# Designing an antibody Fv against a carp V-set domain

The target was an immunoglobulin V-set domain-containing protein from Cyprinus carpio carpio.

Target sequence: MEGESVTLNTDVTEIHKHDDILWKYGAEKSLIAKINQETGNSSTYDVPDGRFRDRLKLDDQTGSLTITNITTQHAGLYEVKIAAAKLSSKTFILSVFQRGQCLE

Starting Fv, numbered sequentially along each chain: VH: EVQLQQSGAELVRPGALVKLSCKASGFTITDYDMHWVKQRPEQGLEWIGRIYAGSGSIIYDPKFQGKASITADTSSNTAYLQLSSLTSEDTAVYYCARPLRKTDVGAMGYWGQGTSVTVSS VL: DIQMTQSPASLSVSVGETVTITCRASENINDYLAWYQQKQGKSPQLLVYAGDFLADGVPSRFSGSGSGTQYSLKINSLQSEDFGNYYCQHAKVGEPFTFGGGTKLEIK

A model of the two together, with the target as the first chain:
Amino acid sequence: MEGESVTLNTDVTEIHKHDDILWKYGAEKSLIAKINQETGNSSTYDVPDGRFRDRLKLDDQTGSLTITNITTQHAGLYEVKIAAAKLSSKTFILSVFQRGQCLE
Amino acid sequence: EVQLQQSGAELVRPGALVKLSCKASGFTITDYDMHWVKQRPEQGLEWIGRIYAGSGSIIYDPKFQGKASITADTSSNTAYLQLSSLTSEDTAVYYCARPLRKTDVGAMGYWGQGTSVTVSS
Amino acid sequence: DIQMTQSPASLSVSVGETVTITCRASENINDYLAWYQQKQGKSPQLLVYAGDFLADGVPSRFSGSGSGTQYSLKINSLQSEDFGNYYCQHAKVGEPFTFGGGTKLEIK
């Protein structure tokens, strides 16, 4: 639903300090979030049109990504890539619906 | 701070044998693969092989089987590359390298400064 | 052994341009791919690991992409310090590692 928050879960209960995580968005696979285990830093990024500005939260324990105040512009393909003992990835398709308006 | 300090330049004759060292600091060599890479003058990089001193496992590129011998001394925290039956083709800079992390993503995050080996008559 | 075909072998470009260097593996390497920069007289330095993870301290104008057998390194808005040699390397488990032939990036 538009205006809500959504969390894309990695299904990881705890990220080890040697694990790296990337979140990519769209067909261009734009980087929107990462965790760098060497420095312990996490970062979020916007895309050129500014749609993610101040809307992304990254959980440092699980690597899960929360998108706040979603709009139809946030719909699309999300991918998380985890570099741990093995490389793994998970893909999400986010559908965003406008509030139902029944105009009669 | 992770550092790999390599031994000094070598000038050797054809047919000789040379043993290069790579002393590690900031980590214990039993925890990581230690890799060796060759670079001939004005040419690209060639992977020679690696040792995991924790298990004693060694892997060589087939091109270096019989040419290279990789060893490690855990008490001195040092990896070694021995090159035998030297020819002009062995004239190169030799690097030791350590992976970025303990798990095998295989990317070399840390490199020694290189050891120049010159084989001349 | 997995063969790594890197192209172009050399590139002459101006500061501010965007370049792409490609690397093709002879078989699927499952994103186990790294990119290195080597300046003359220096050791190689890691830029990208696991296909698209940027190493610490590497400027955001660098990015990796690709999957399977086809991988690319992109450099946006080239700076004078970016000129040098670039190498890809596969790190597929159970295989000897191999490097691409290299790309020399020169100022035009």

All structures here were modeled, and every statement about binding is a prediction computed from them, not a measurement.

## The CDR-L2 patch and the periphery

Round 1 paired VH T103V + VL D52I, and predicted affinity decreased. VH T103, in CDR-H3, had rested against target A84 and A85 and hydrogen-bonded to the A84 backbone. VL D52, in CDR-L2, had formed salt bridges with target K24 and K81. The variant could not be placed reliably. Hydrophobic side chains can supply neither polar interaction, so either substitution could have been responsible. The starting Fv remained the working design.

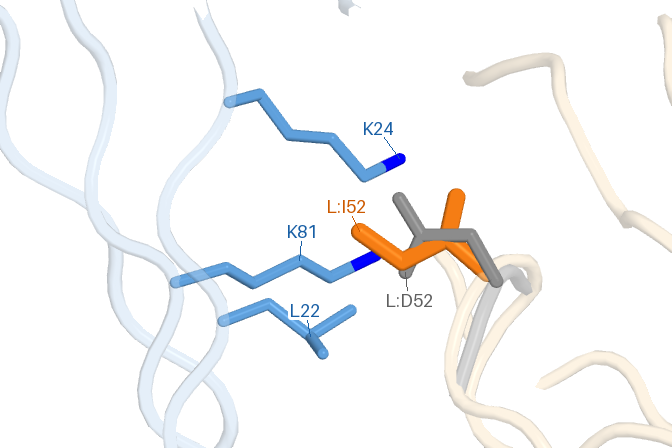
VL D52I, overlaid on the earlier pose near target L22, K24 and K81, with the old side chain gray, the new one orange and target residues blue. Here and below, any dashes link polar atoms that lie close in one sampled model; the text goes by what most predictions agree on, which may be fewer bonds.

In round 2, VH S57D was predicted to be harmless. Neither serine nor aspartate at this CDR-H2 position made lasting contact with the target, so the added charge apparently had no partner. It was not kept.

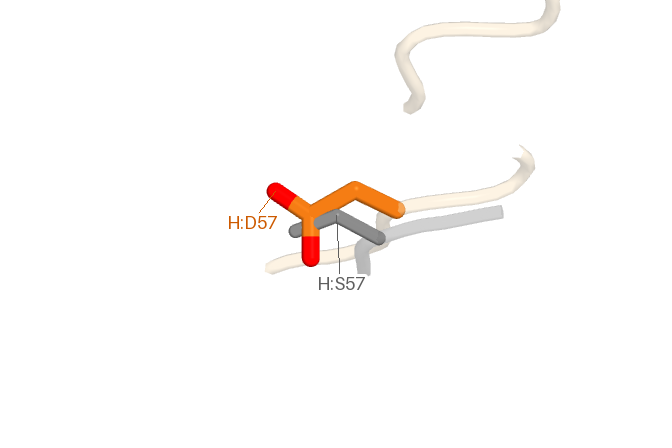
VH S57D, with no target residue close enough to draw.

VL F97M, in round 3, left predicted affinity about the same. This exchange of hydrophobic side chains in CDR-L3 lay outside the contact surface, and the working design stayed as it was.

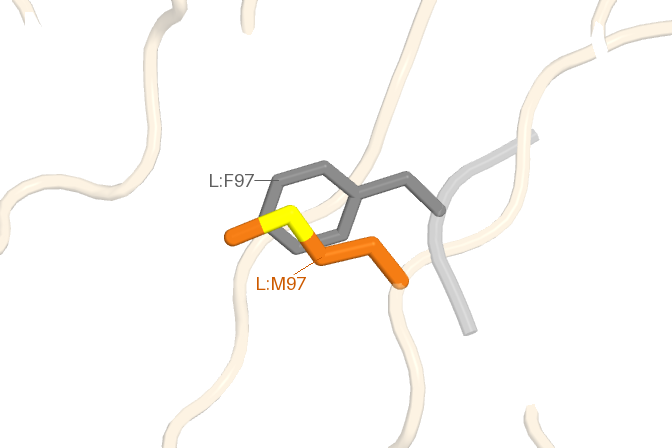
VL F97M, with no target residue in drawing range.

Round 4 tried VL F97Q, which was expected to enhance affinity. Glutamine did not reach the target either, but CDR-H3 rearranged its contacts. VH K102 now leaned on target H18, and VH D104 met target A85 through packing and a backbone-to-backbone hydrogen bond. Meanwhile, VH R101 and T103 lost their hydrogen bonds to the backbones of target H18 and A84, respectively. A polar residue here may have reseated the neighboring loop in a way methionine did not. VL F97Q entered the working design.

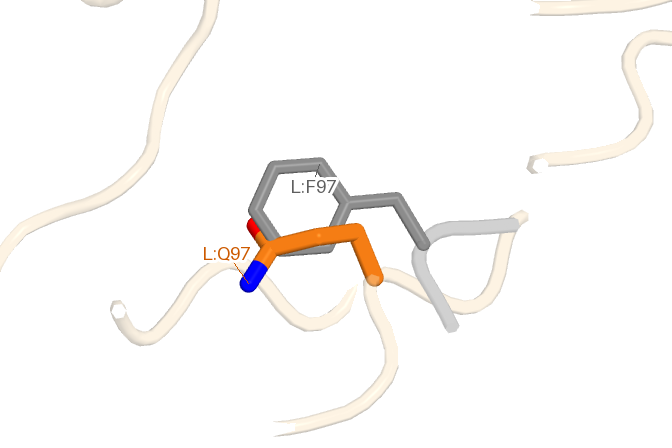
VL F97Q, with no target residue near enough to show.

## CDR-L1 and the heavy-chain loops

With VL Y32K, round 5 was predicted to bind much more weakly. This CDR-L1 tyrosine had lain against target L87 and hydrogen-bonded to its backbone, whereas the lysine variant had no dependable pose. A flexible, charged chain was probably a poor substitute for a rigid ring holding a hydroxyl in place. Tyrosine stayed.

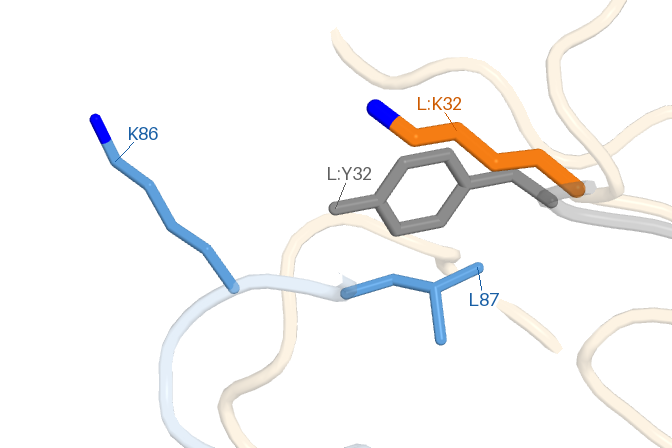
VL Y32K beside target K86 and L87.

Round 6 made VH Y32N, in CDR-H1, and predicted affinity hardly moved. This tyrosine had only grazed target H18, so little seemed lost when asparagine fell out of contact. A hydrogen bond appeared between VH Y110 and target E38 without a net benefit, and the substitution was set aside.

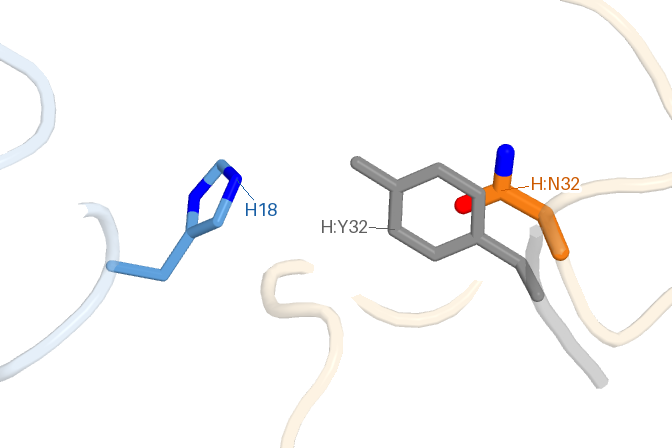
VH Y32N near target H18.

The round 7 combination, VH D104T + VL Y32A, was expected to reduce affinity sharply. VH D104 had contacted target A85 and K86, with hydrogen bonds to the A85 and L87 backbones. Alanine at VL 32 removed both the ring and the hydroxyl that had engaged target L87. No trustworthy pose emerged, and this round alone could not separate the two effects. Both were discarded.

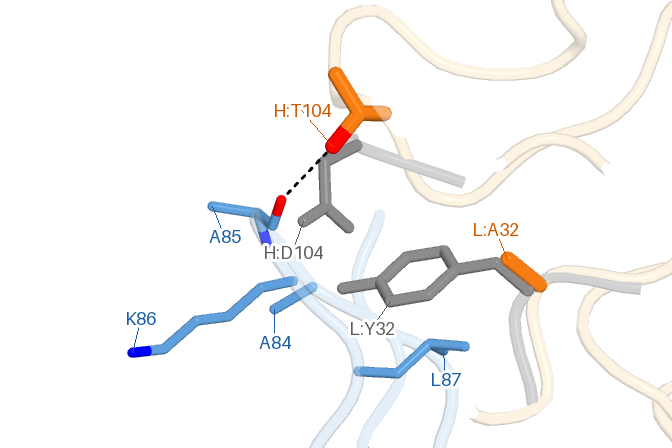
VH D104T + VL Y32A with target A84, A85, K86 and L87.

## Around target H18 and D20

Round 8 introduced VH K102P + VL N30D, and predicted affinity increased. Proline sat against target H18 as lysine had, while VL 30 still only brushed target L87. VH R101 gained contact with target E38, and VH D104 stopped packing against target A85. Proline may have stiffened CDR-H3, or the more negative charge may have suited the target's nearby lysines, but neither substitution was tested alone. Both were carried forward.

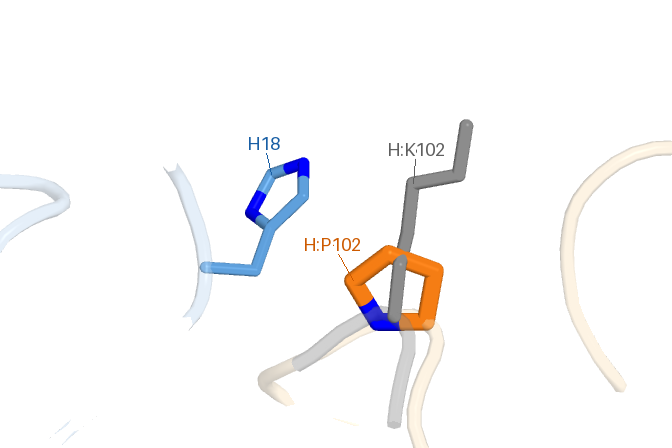
VH K102P beside target H18.

VH R101N was predicted to be very harmful in round 9. The CDR-H3 arginine had touched target H18 and E38, formed a salt bridge with D20 and hydrogen-bonded to N36. Asparagine engaged only H18, by packing and a hydrogen bond. This acidic patch seemed to need arginine's reach and positive charge, and the working design retained it.

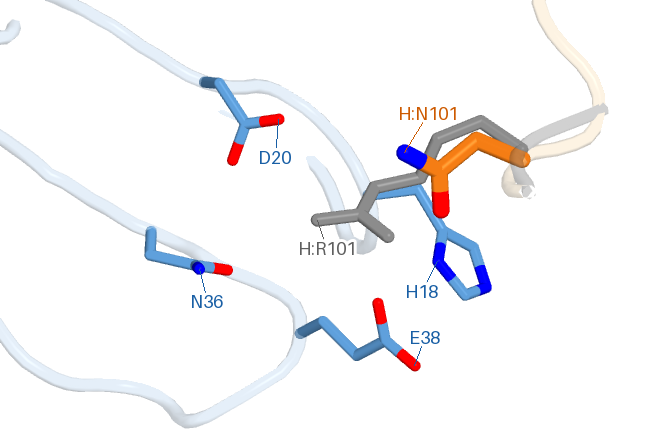
VH R101N with target H18, D20, N36 and E38.

In round 10, VH Y32R + VL Y49W was predicted to bind more weakly. Arginine at VH 32 skimmed target H18 just as tyrosine had. At the framework position VL 49, tryptophan lay against target D20 and A83 but lacked tyrosine's hydrogen bond to D20. VH R101 also lost contact with target E38. The missing hydroxyl was a plausible cause, though the pairing left that unproven. Neither was adopted.

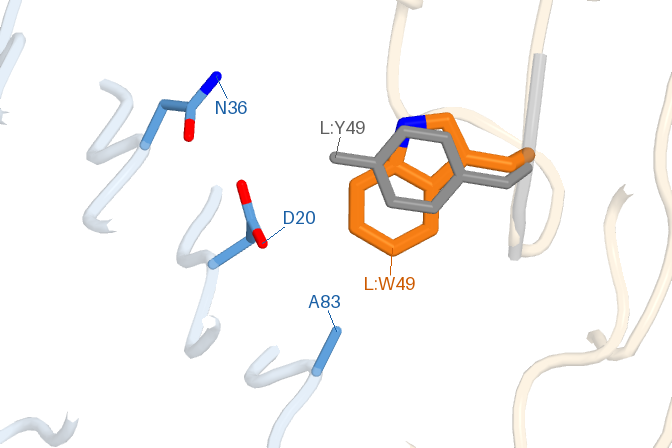
VL Y49W with target D20, N36 and A83.

## The light chain at target K81 and L87

Predicted affinity decreased steeply with VL D31L in round 11. This CDR-L1 aspartate had lain against target K81 and formed a salt bridge with it, and with leucine the model found no convincing placement. Leucine is similar in size but uncharged, which suggested that the charge pairing mattered. Aspartate was retained.

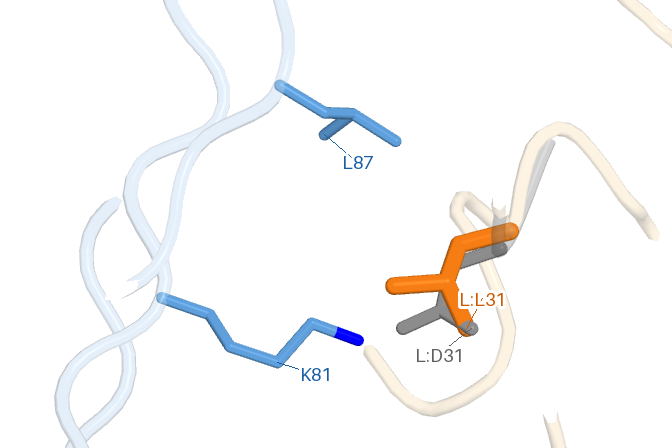
VL D31L near target K81 and L87.

Round 12 combined VH R101I + VL F53L and was expected to reduce affinity greatly. Isoleucine could not reproduce arginine's bonds to target D20 and N36. VL F53, in CDR-L2, had covered target D20, I21, L22, K81 and A83, a surface that the smaller leucine might fill less well. The pose became uncertain, and the pair was dropped. Since replacing VH R101 alone had already been costly, the effect of VL F53L remained unknown.

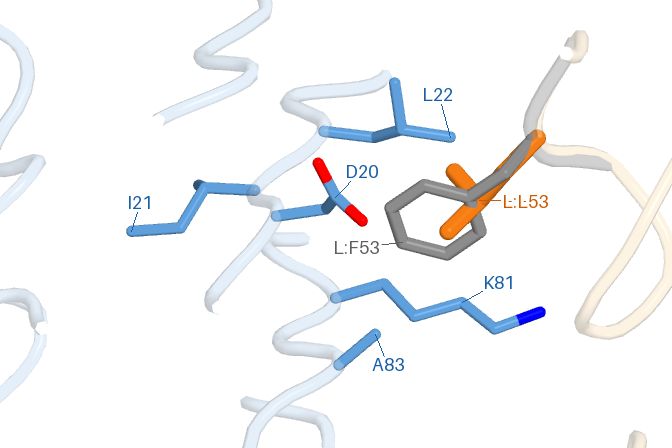
VL F53L, overlaid on the earlier pose, with target D20, I21, L22, K81 and A83.

The round 13 substitution, VL Y32F, was predicted to be very harmful. Phenylalanine kept the ring that had rested on target L87, yet the complex could not be modeled with confidence. Only the hydroxyl had been removed, which pointed to its hydrogen bond with the L87 backbone as an anchor. The working design was unchanged.

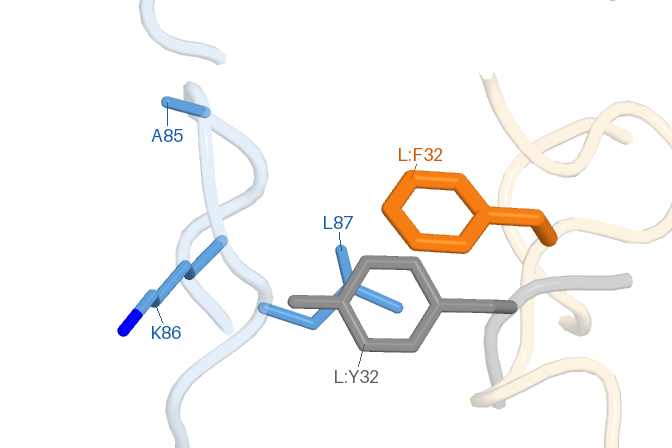
VL Y32F with target A85, K86 and L87.

## The target's A85 loop and the outlying positions

Round 14 brought VH D104T + VL P96I, and the variant was predicted to bind more tightly. Threonine preserved the backbone-to-backbone bond with target A85, added a further hydrogen bond to that backbone and gave up contact with K86. VL 96, in CDR-L3, stayed clear of the target. A small hydroxyl side chain may have suited the A85 loop, although removing the proline could also have contributed. In hindsight, VL Y32A became the likelier cause of the round 7 loss. Both substitutions joined the working design.

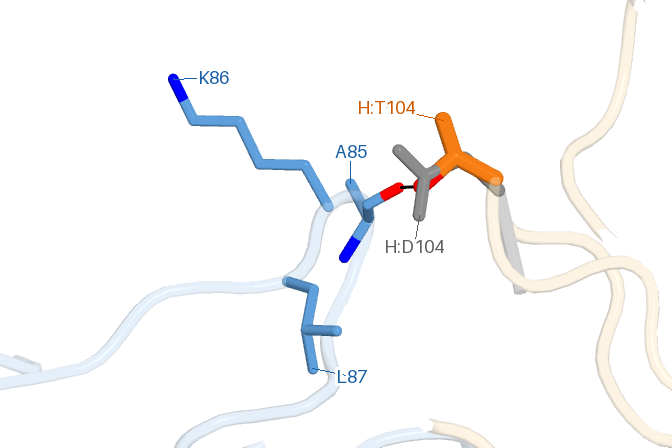
VH D104T with target A85, K86 and L87.

In round 15, VL V93A was predicted to be helpful. Neither side chain at this CDR-L3 position held any contact with the target, but VH T104 now nestled against target A85. Trimming the valine may have given CDR-H3 room to settle. The substitution was kept.

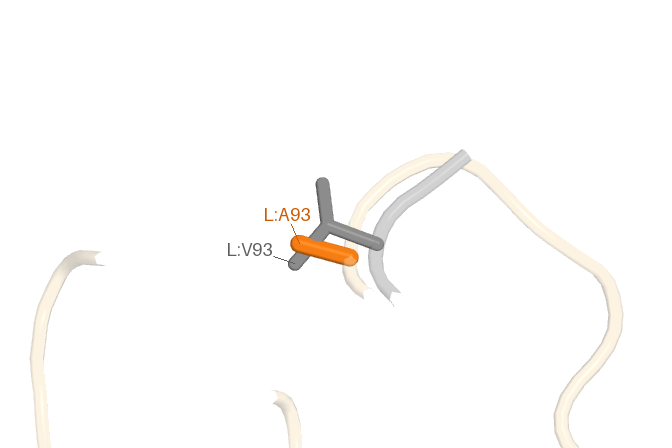
VL V93A, with no target residue close enough to draw.

VH T28S made no appreciable difference to predicted affinity in round 16. It removed a methyl group from a CDR-H1 position that was out of contact before and after, and it was not carried forward.

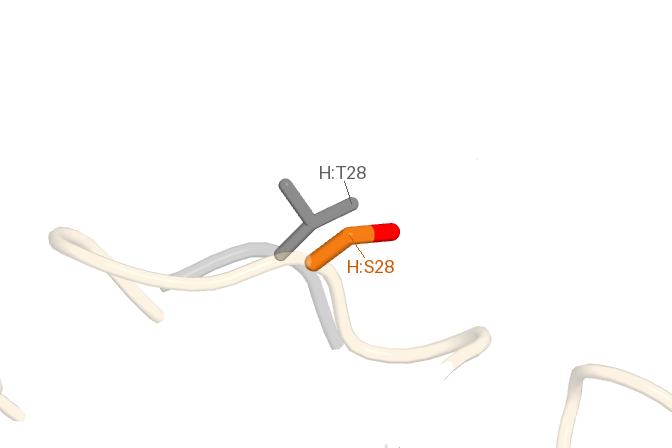
VH T28S, with no target residue in drawing range.

Round 17 tested VL Y32W, and predicted affinity decreased greatly. Tryptophan still lay against target L87 but made no hydrogen bond to its backbone. VH T103 also lost contact with target A85, and VH T104 lost its backbone-to-backbone bond there. As with phenylalanine, a ring without the hydroxyl appeared insufficient, and the extra bulk may have disturbed CDR-H3. Tyrosine stayed.

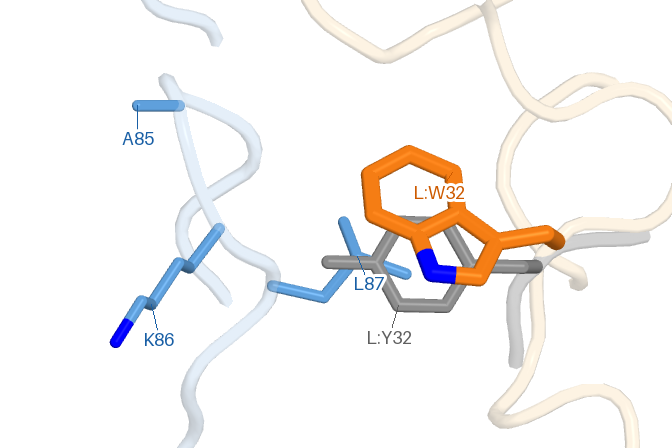
VL Y32W with target A85, K86 and L87.

## The whole interface

The best design was the one reached in round 15, carrying VH K102P + D104T and VL N30D + V93A + P96I + F97Q. It was predicted to bind far more tightly than the starting Fv, with a confidently modeled interface.

Final sequence: VH: EVQLQQSGAELVRPGALVKLSCKASGFTITDYDMHWVKQRPEQGLEWIGRIYAGSGSIIYDPKFQGKASITADTSSNTAYLQLSSLTSEDTAVYYCARPLRPTTVGAMGYWGQGTSVTVSS VL: DIQMTQSPASLSVSVGETVTITCRASENIDDYLAWYQQKQGKSPQLLVYAGDFLADGVPSRFSGSGSGTQYSLKINSLQSEDFGNYYCQHAKAGEIQTFGGGTKLEIK

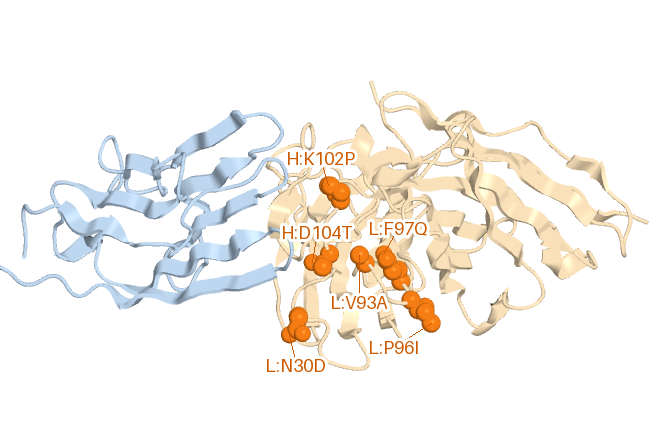
The final complex, with the target pale blue, the binder pale orange and side chains that differ from the start as orange spheres.

The predictions favored a long, positive side chain at VH 101, where arginine paired with target D20 and E38, and an acidic one at VL 31 facing target K81. At VL 32 they favored tyrosine, whose ring and hydroxyl both engaged target L87. VL D52 against target K24 and K81, VL Y49 against D20 and VL F53 over the L22 and A83 surface also looked worth preserving, although each was changed only as part of a pair.

Along CDR-H3, the favored design placed compact residues against the target: VH P102 at H18, T103 and T104 along the A84–A85 loop, and V105 at L87. In CDR-L3, glutamine at VL 97 and alanine at VL 93 improved predicted affinity without touching the target, probably by influencing CDR-H3. The single substitutions tried in CDR-H1 and CDR-H2 offered no predicted gain. The changes to avoid were neutralizing the binder's salt-bridge partners and giving up a tyrosine hydroxyl that bonded to the target, even for another aromatic ring.